# A nanobody against a Phytophthora WY-domain effector

The target is a WY-domain RXLR effector protein, or one domain of it, from the plant pathogen Phytophthora fragariae. The site is mostly helical, with nonpolar residues such as F20, L38, F42 and V67 alongside polar ones such as D19, Q41 and S45.

Target sequence: MADWHVVQQRMMPDETNADFAAALRDLGGNNMIRERVLLAQFYRSLDRTTRLLVKQRPKPATLEKAVGKATEINAD

Starting nanobody: EVQLVESGGGQVETGGSLRLSCQASGSTSNIFYMAWFRQRPGKEREFVATILWLDGLTTYGSSVKGRFTISRDNAKSTVYLQMNSLKPEDTAVYYCYAWYGLRKSWGQGTQVTVSS

Modelled complex:
Amino acid sequence: MADWHVVQQRMMPDETNADFAAALRDLGGNNMIRERVLLAQFYRSLDRTTRLLVKQRPKPATLEKAVGKATEINAD
Amino acid sequence: EVQLVESGGGQVETGGSLRLSCQASGSTSNIFYMAWFRQRPGKEREFVATILWLDGLTTYGSSVKGRFTISRDNAKSTVYLQMNSLKPEDTAVYYCYAWYGLRKSWGQGTQVTVSS
């Protein structure tokens, strides 16, 4: 299971950690099927190159991990 | 880049209703979600509502749940905030927000004033 504290530290500066966490829980945290839906929609929001790199192994299982991976890819 | 323009703010009596709109323009195909935040006088900016762009799934801040409804029209790249049962504590500048392709945009804000 991902460390929620670590995920919160990677949140955007304009959102509070509590608001971001609440939005994530409401959108997918209670429903494993919803996590796949969130991931699919997140991937469509990325440029093609970033999308392909994020989806390579190890493939993220949660939105939080996918966002973190995409952020690291685009930091370079 | 996505530009956001809010409209629909104004003055309304306690118990009244307002509908805010936020139109996105530019590279709108990459929108992941859109949201409303607000900043009340003397307070930090707080989350109001979010909508996942493709599925339309919604979530709300606890202070507005049951009174506010976020919706969207993907063809017009527009998100709405229907605000019902307004209270003086809802007085704030309301900001539209979009997260798209790991980038973010904020609108300039629209003032909502709820008088007694």

Residues are numbered sequentially along each chain, without an antibody numbering scheme. All structures and outcomes are computed, and none has been tested by experiment. Each variant is compared with the baseline, the best design up to that point.

## L to W at position 52 and Y to F at position 97

With these replacements, predicted binding suffers. In the baseline, L52 in CDR2 packs against target L38 and Q41, and Y97 in CDR3 against target M12. The variant has no reliable pose. Tryptophan may crowd the helix, but the pair alone cannot assign blame.

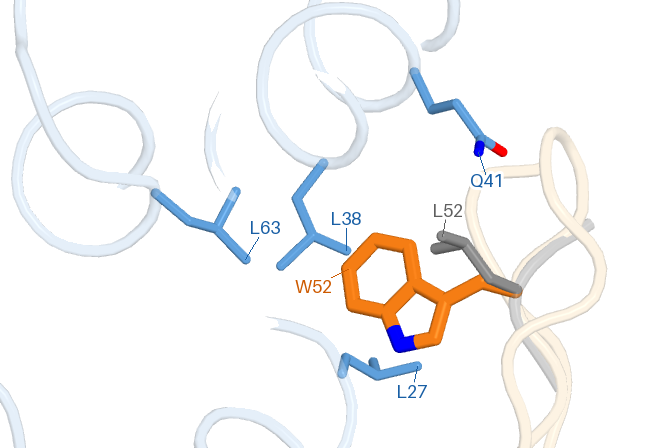
L to W at position 52, laid onto the earlier pose near target L27, L38, Q41 and L63, with the old side chain gray, the new one orange and target residues blue. Throughout, dashed lines are the polar contacts of just the one model drawn; the discussion ignores those that don't recur across predictions.

## T to L at position 58 and L to V at position 102

With both in place, modelled binding is weaker than for the baseline. T58 in CDR2 only grazes target L27, whereas L102 in CDR3 lies against target F42, L46, A70 and N74. The shorter valine might not span that surface, though the pose is uncertain and either replacement could be responsible.

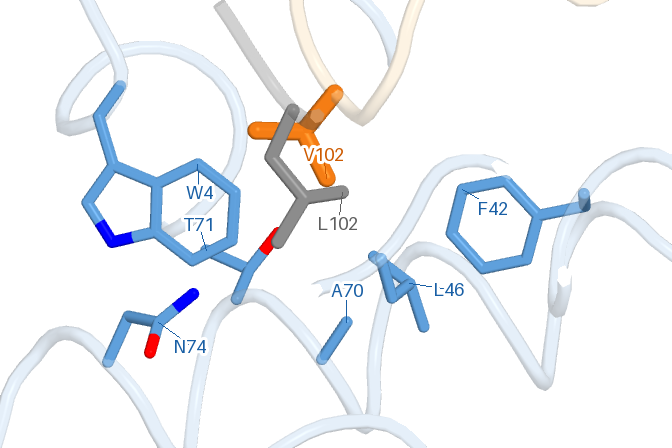
L to V at position 102, with target F42, L46, A70 and N74.

## W to F at position 99 and K to W at position 104

In this variant, the predicted interaction is preserved. Both CDR3 residues previously touch target M12, and W99 also reaches target V67. Now F99 meets target M11 and W104 meets target P13, while binder L52 loses target Q41. The new packing seems to offset the old, and the baseline stays.

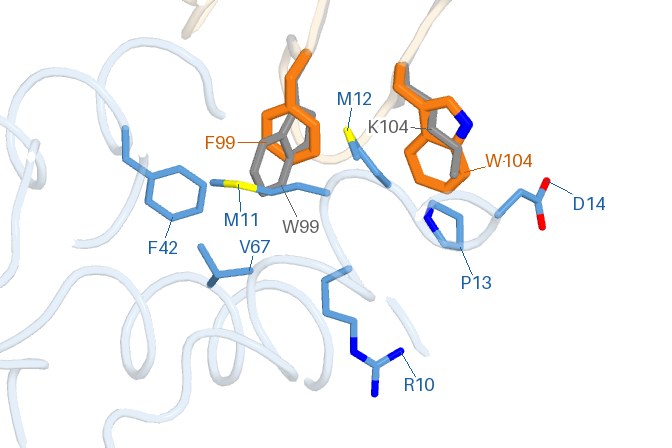
W to F at position 99 and K to W at position 104, with target M11, M12, P13 and V67.

## Y to F at position 97

Predicted binding moves upward, and F97 is carried forward. Y97 packs against target M12, but F97 has no steady partner. The nanobody shifts, bringing its T59 onto target L27 and its W99 off target M12. Removing the hydroxyl may allow a better seating, although the contacts do not establish why. The result points to tryptophan at position 52 as the liability in the earlier pair.

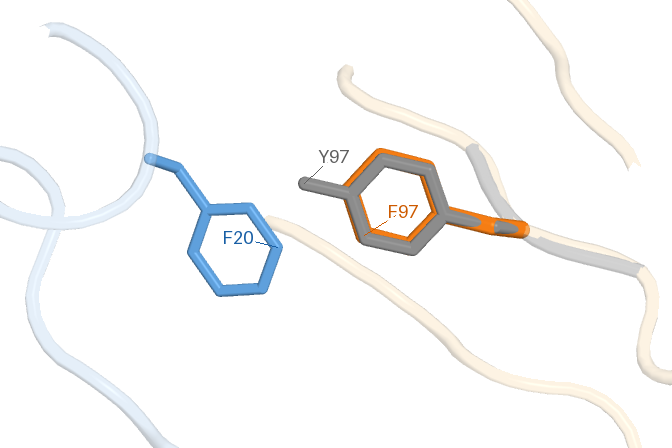
Y to F at position 97 near target F20, with the old binder laid onto the new pose.

## Y to L at position 33 and L to I at position 57

Computed affinity increases, and both replacements enter the baseline. In CDR1, Y33 has no stable contact, while L33 brushes target F20 and L24. In CDR2, position 57 trades a light touch on target V37 for one on target L27.

The pose shifts again. Framework F37 gains target N17 and F20, and framework R45 gains a backbone hydrogen bond with target N17. Binder L54 loses its backbone hydrogen bond with target Q41, and binder T59 leaves target L27. The benefit may come from drawing in the framework, but neither replacement can yet take credit.

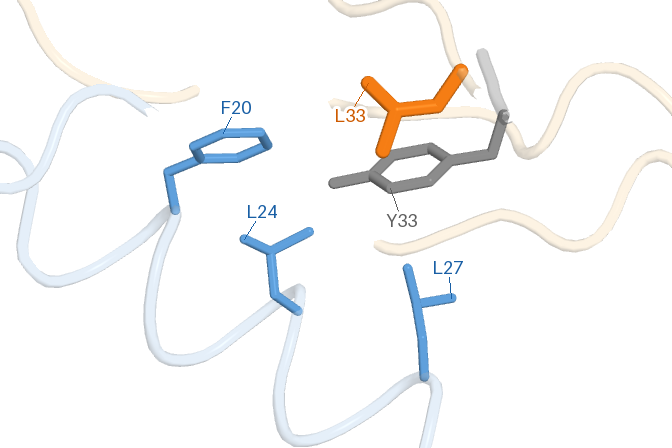
Y to L at position 33, with target F20, L24 and L27.

## F to Y at position 32

Predicted binding suffers badly. F32 in CDR1 nestles among target L38, Q41, F42 and L63, and with tyrosine no dependable pose emerges. A hydroxyl in this largely nonpolar pocket would probably need extra room and shed water without finding a good hydrogen-bond partner.

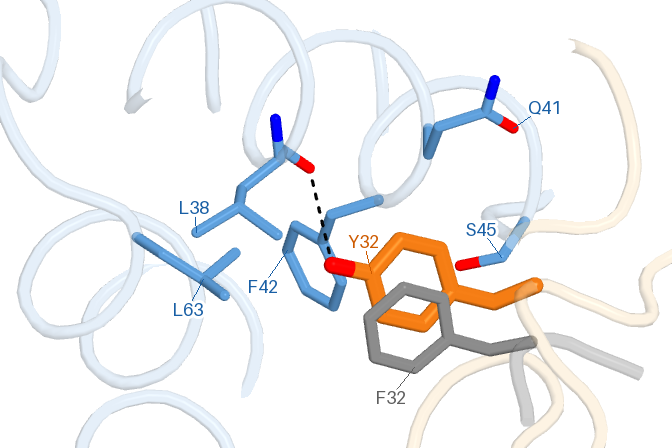
F to Y at position 32, with target L38, Q41, F42 and L63.

## D to E at position 55

With glutamate in place, modelled binding is weaker. D55 in CDR2 hydrogen-bonds to target Q41, whereas E55 merely packs against target V37 and Q41. Binder L54 regains its backbone bond with that glutamine, without rescuing the variant. Since the charge is unchanged, the extra methylene probably misplaces the carboxylate.

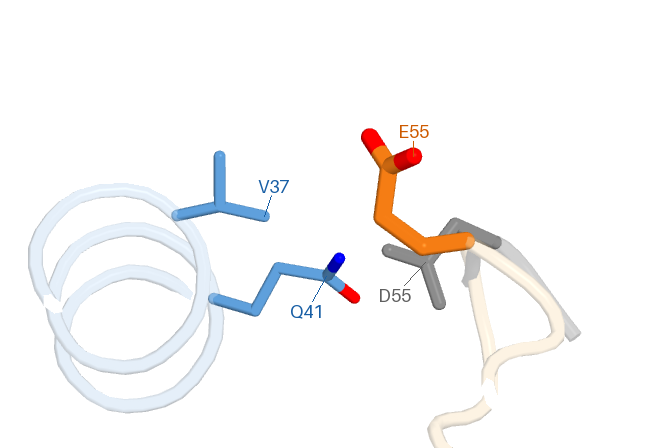
D to E at position 55, with target V37 and Q41.

## L to K at position 102

The predicted interaction is greatly weakened. L102 now rests on target L46, A70 and N74, and the lysine variant cannot be placed with confidence. Lysine brings a flexible, charged chain to a patch that appears to suit compact hydrocarbon.

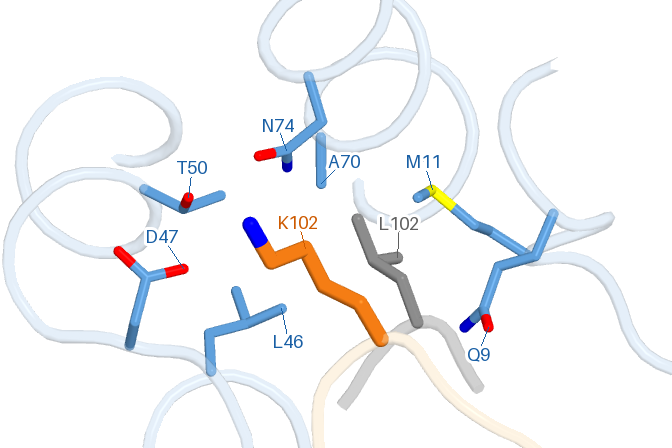
L to K at position 102, laid onto the earlier pose near target L46, A70 and N74.

## L to D at position 52 and L to N at position 102

Predicted binding moves sharply downward. The baseline sets L52 against target L27 and L38, and L102 against target L46, A70 and N74. The variant has no convincing pose. Both new residues are near leucine in size but costly to strip of water, so either or both could explain the loss.

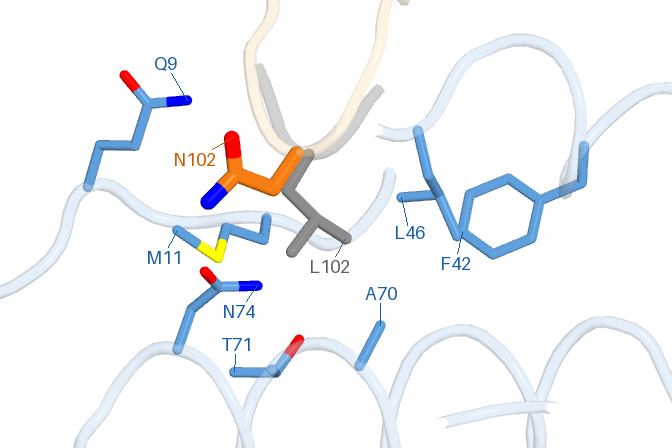
L to N at position 102, laid onto the earlier pose near target L46, A70 and N74.

## L to Y at position 33

Computed affinity decreases. The restored tyrosine packs against target L24, where leucine only skims target F20 and L24, but the pose moves. Binder W99 gains target F20, while framework F37 and R45 lose target N17 and framework F47 loses target D19. The larger ring seems to lever the framework away. Because I57 is retained, this reversal shows that L33 contributes in its own right.

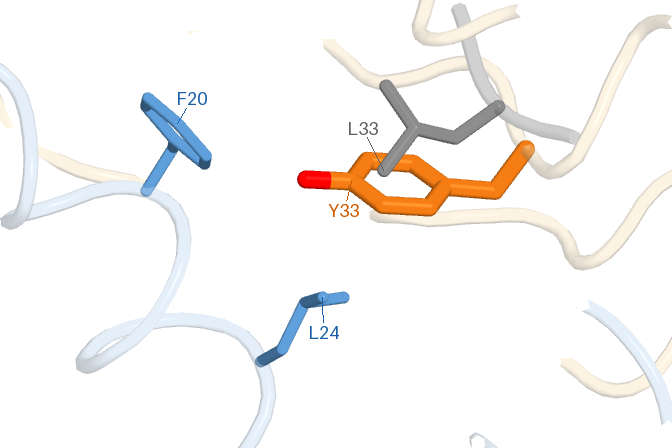
L to Y at position 33, with target F20 and L24.

## Y to H at position 100

Predicted binding suffers. Y100 in CDR3 barely reaches target S45, and histidine holds no steady contact. As the pose shifts, binder L54 and D55 gain contacts with target Q41, but binder G101 loses its backbone hydrogen bond with target S45 and framework F37 leaves target N17. Tyrosine may matter indirectly, by supporting the loop's shape.

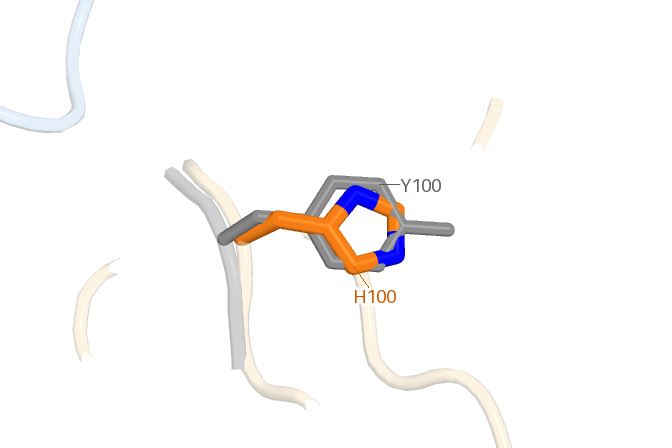
Y to H at position 100, with the old binder laid onto the new pose and no target residue close enough to draw.

## W to V at position 99

With valine in place, modelled binding is far weaker. In this baseline W99 spreads across target P13, L24, F42, L63 and V67, and without it the pose is unresolved. Valine is probably too small to cover that surface. Phenylalanine, tolerated earlier in another pose and alongside W104, at least keeps a broad ring.

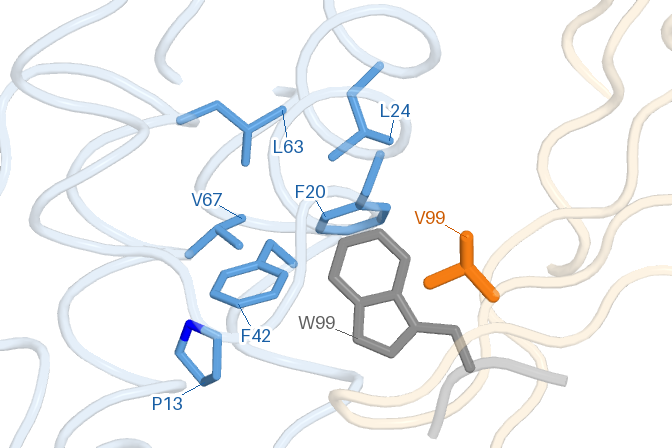
W to V at position 99, with target P13, L24, F42, L63 and V67.

## D to G at position 55 and F to Y at position 97

The predicted interaction is severely weakened, and no trustworthy pose remains. Glycine removes the side chain that hydrogen-bonds to target Q41. Tyrosine returns a hydroxyl to a ring that now packs against target F20. Both are plausible costs, and their shares cannot be separated.

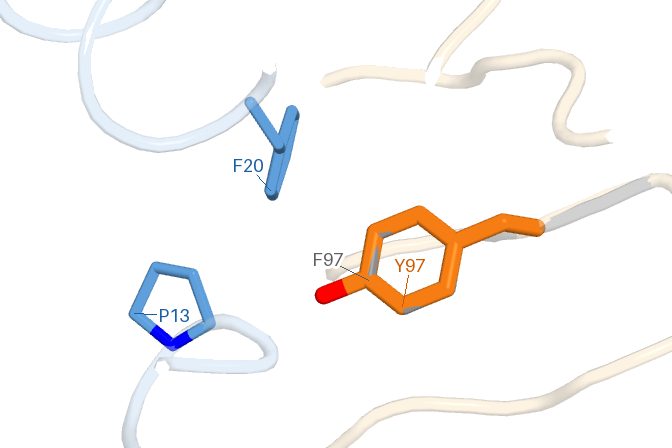
F to Y at position 97, laid onto the earlier pose near target P13 and F20.

## N to G at position 30

Predicted binding moves downward. N30 in CDR1 packs against target S45, which glycine scarcely touches. Framework F37 and R45 also lose target N17, although binder L54 recovers its backbone bond with target Q41. Glycine may both remove a useful contact and loosen the loop.

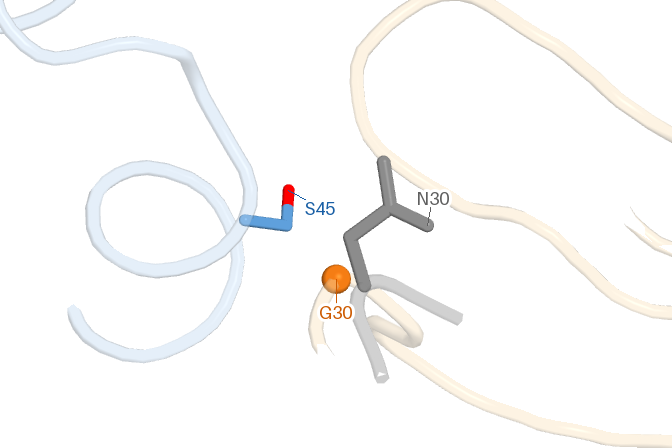
N to G at position 30, with target S45.

## I to Q at position 57

Computed affinity increases, and Q57 joins the baseline. Isoleucine lightly touches target L27, and glutamine keeps that contact while also brushing target Q41. Binder L33 settles onto target F20, and framework F37 releases target N17. An amide may suit this marginal position better than hydrocarbon, though such faint contacts explain little.

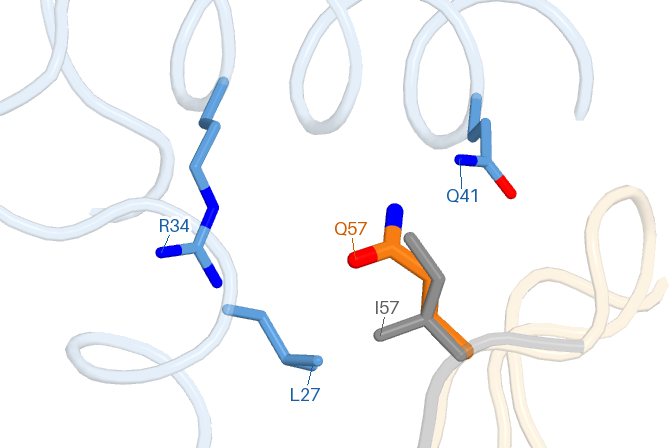
I to Q at position 57, with target L27, R34 and Q41.

## L to W at position 102

Predicted binding suffers heavily. L102 packs against target A70 and N74, and the tryptophan variant finds no credible pose. Tryptophan is also hydrophobic, so the likely problem is its bulk. Together with the earlier replacements here, this suggests that both shape and polarity matter.

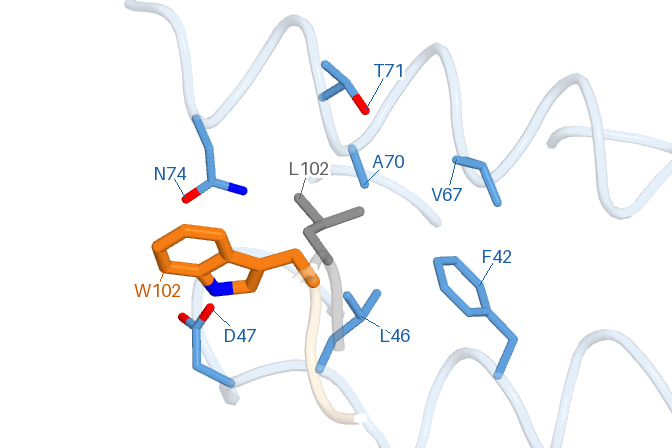
L to W at position 102, laid onto the earlier pose near target F42, L46, A70 and N74.

## The resulting design

The best design overall carries Y to L at position 33, L to Q at position 57 and Y to F at position 97. Its predicted binding is far better than that of the starting nanobody, with moderate confidence in the modelled interface.

Final sequence: EVQLVESGGGQVETGGSLRLSCQASGSTSNIFLMAWFRQRPGKEREFVATILWLDGQTTYGSSVKGRFTISRDNAKSTVYLQMNSLKPEDTAVYYCFAWYGLRKSWGQGTQVTVSS

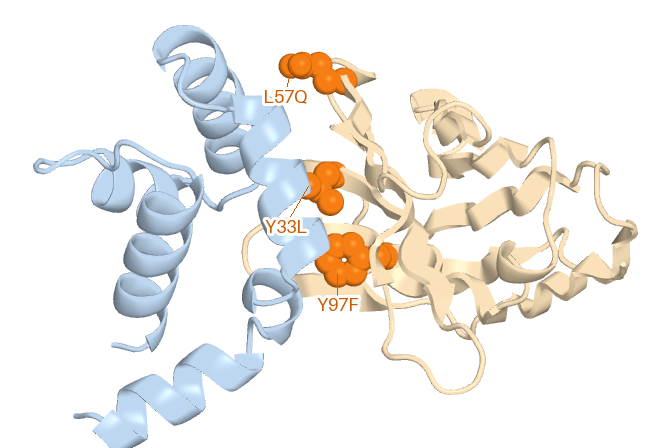
The final complex, with the target pale blue, the binder pale orange and the side chains that differ from the start as orange spheres.

## What this target wants from a binder

The predictions favor a closely fitted nonpolar core. Binder F32 and W99 both cover target F42 and L63, with phenylalanine preferred at position 32 and a broad aromatic ring at 99. Target F20 gathers binder L33, F97 and W99 together with framework F37 and F47. Leucine is the best-supported choice at binder position 52, against target L27 and L38, and at 102, against target A70 and N74.

Around this core, the models favor well-placed polar contacts. Binder D55 hydrogen-bonds to target Q41, while binder N30 and the backbone of G101 hold target S45. Tyrosine is preferred to histidine at binder position 100, and glutamine to isoleucine at 57.

The predictions argue against tyrosine at binder positions 32, 33 and 97, a small side chain at 99, glutamate at 55 and glycine at 30. Charge or extra bulk at 102 is disfavored, as is probably bulk at 52. Even a single added hydroxyl or methylene can spoil the modelled fit, so each replacement is best judged by how the whole nanobody then sits.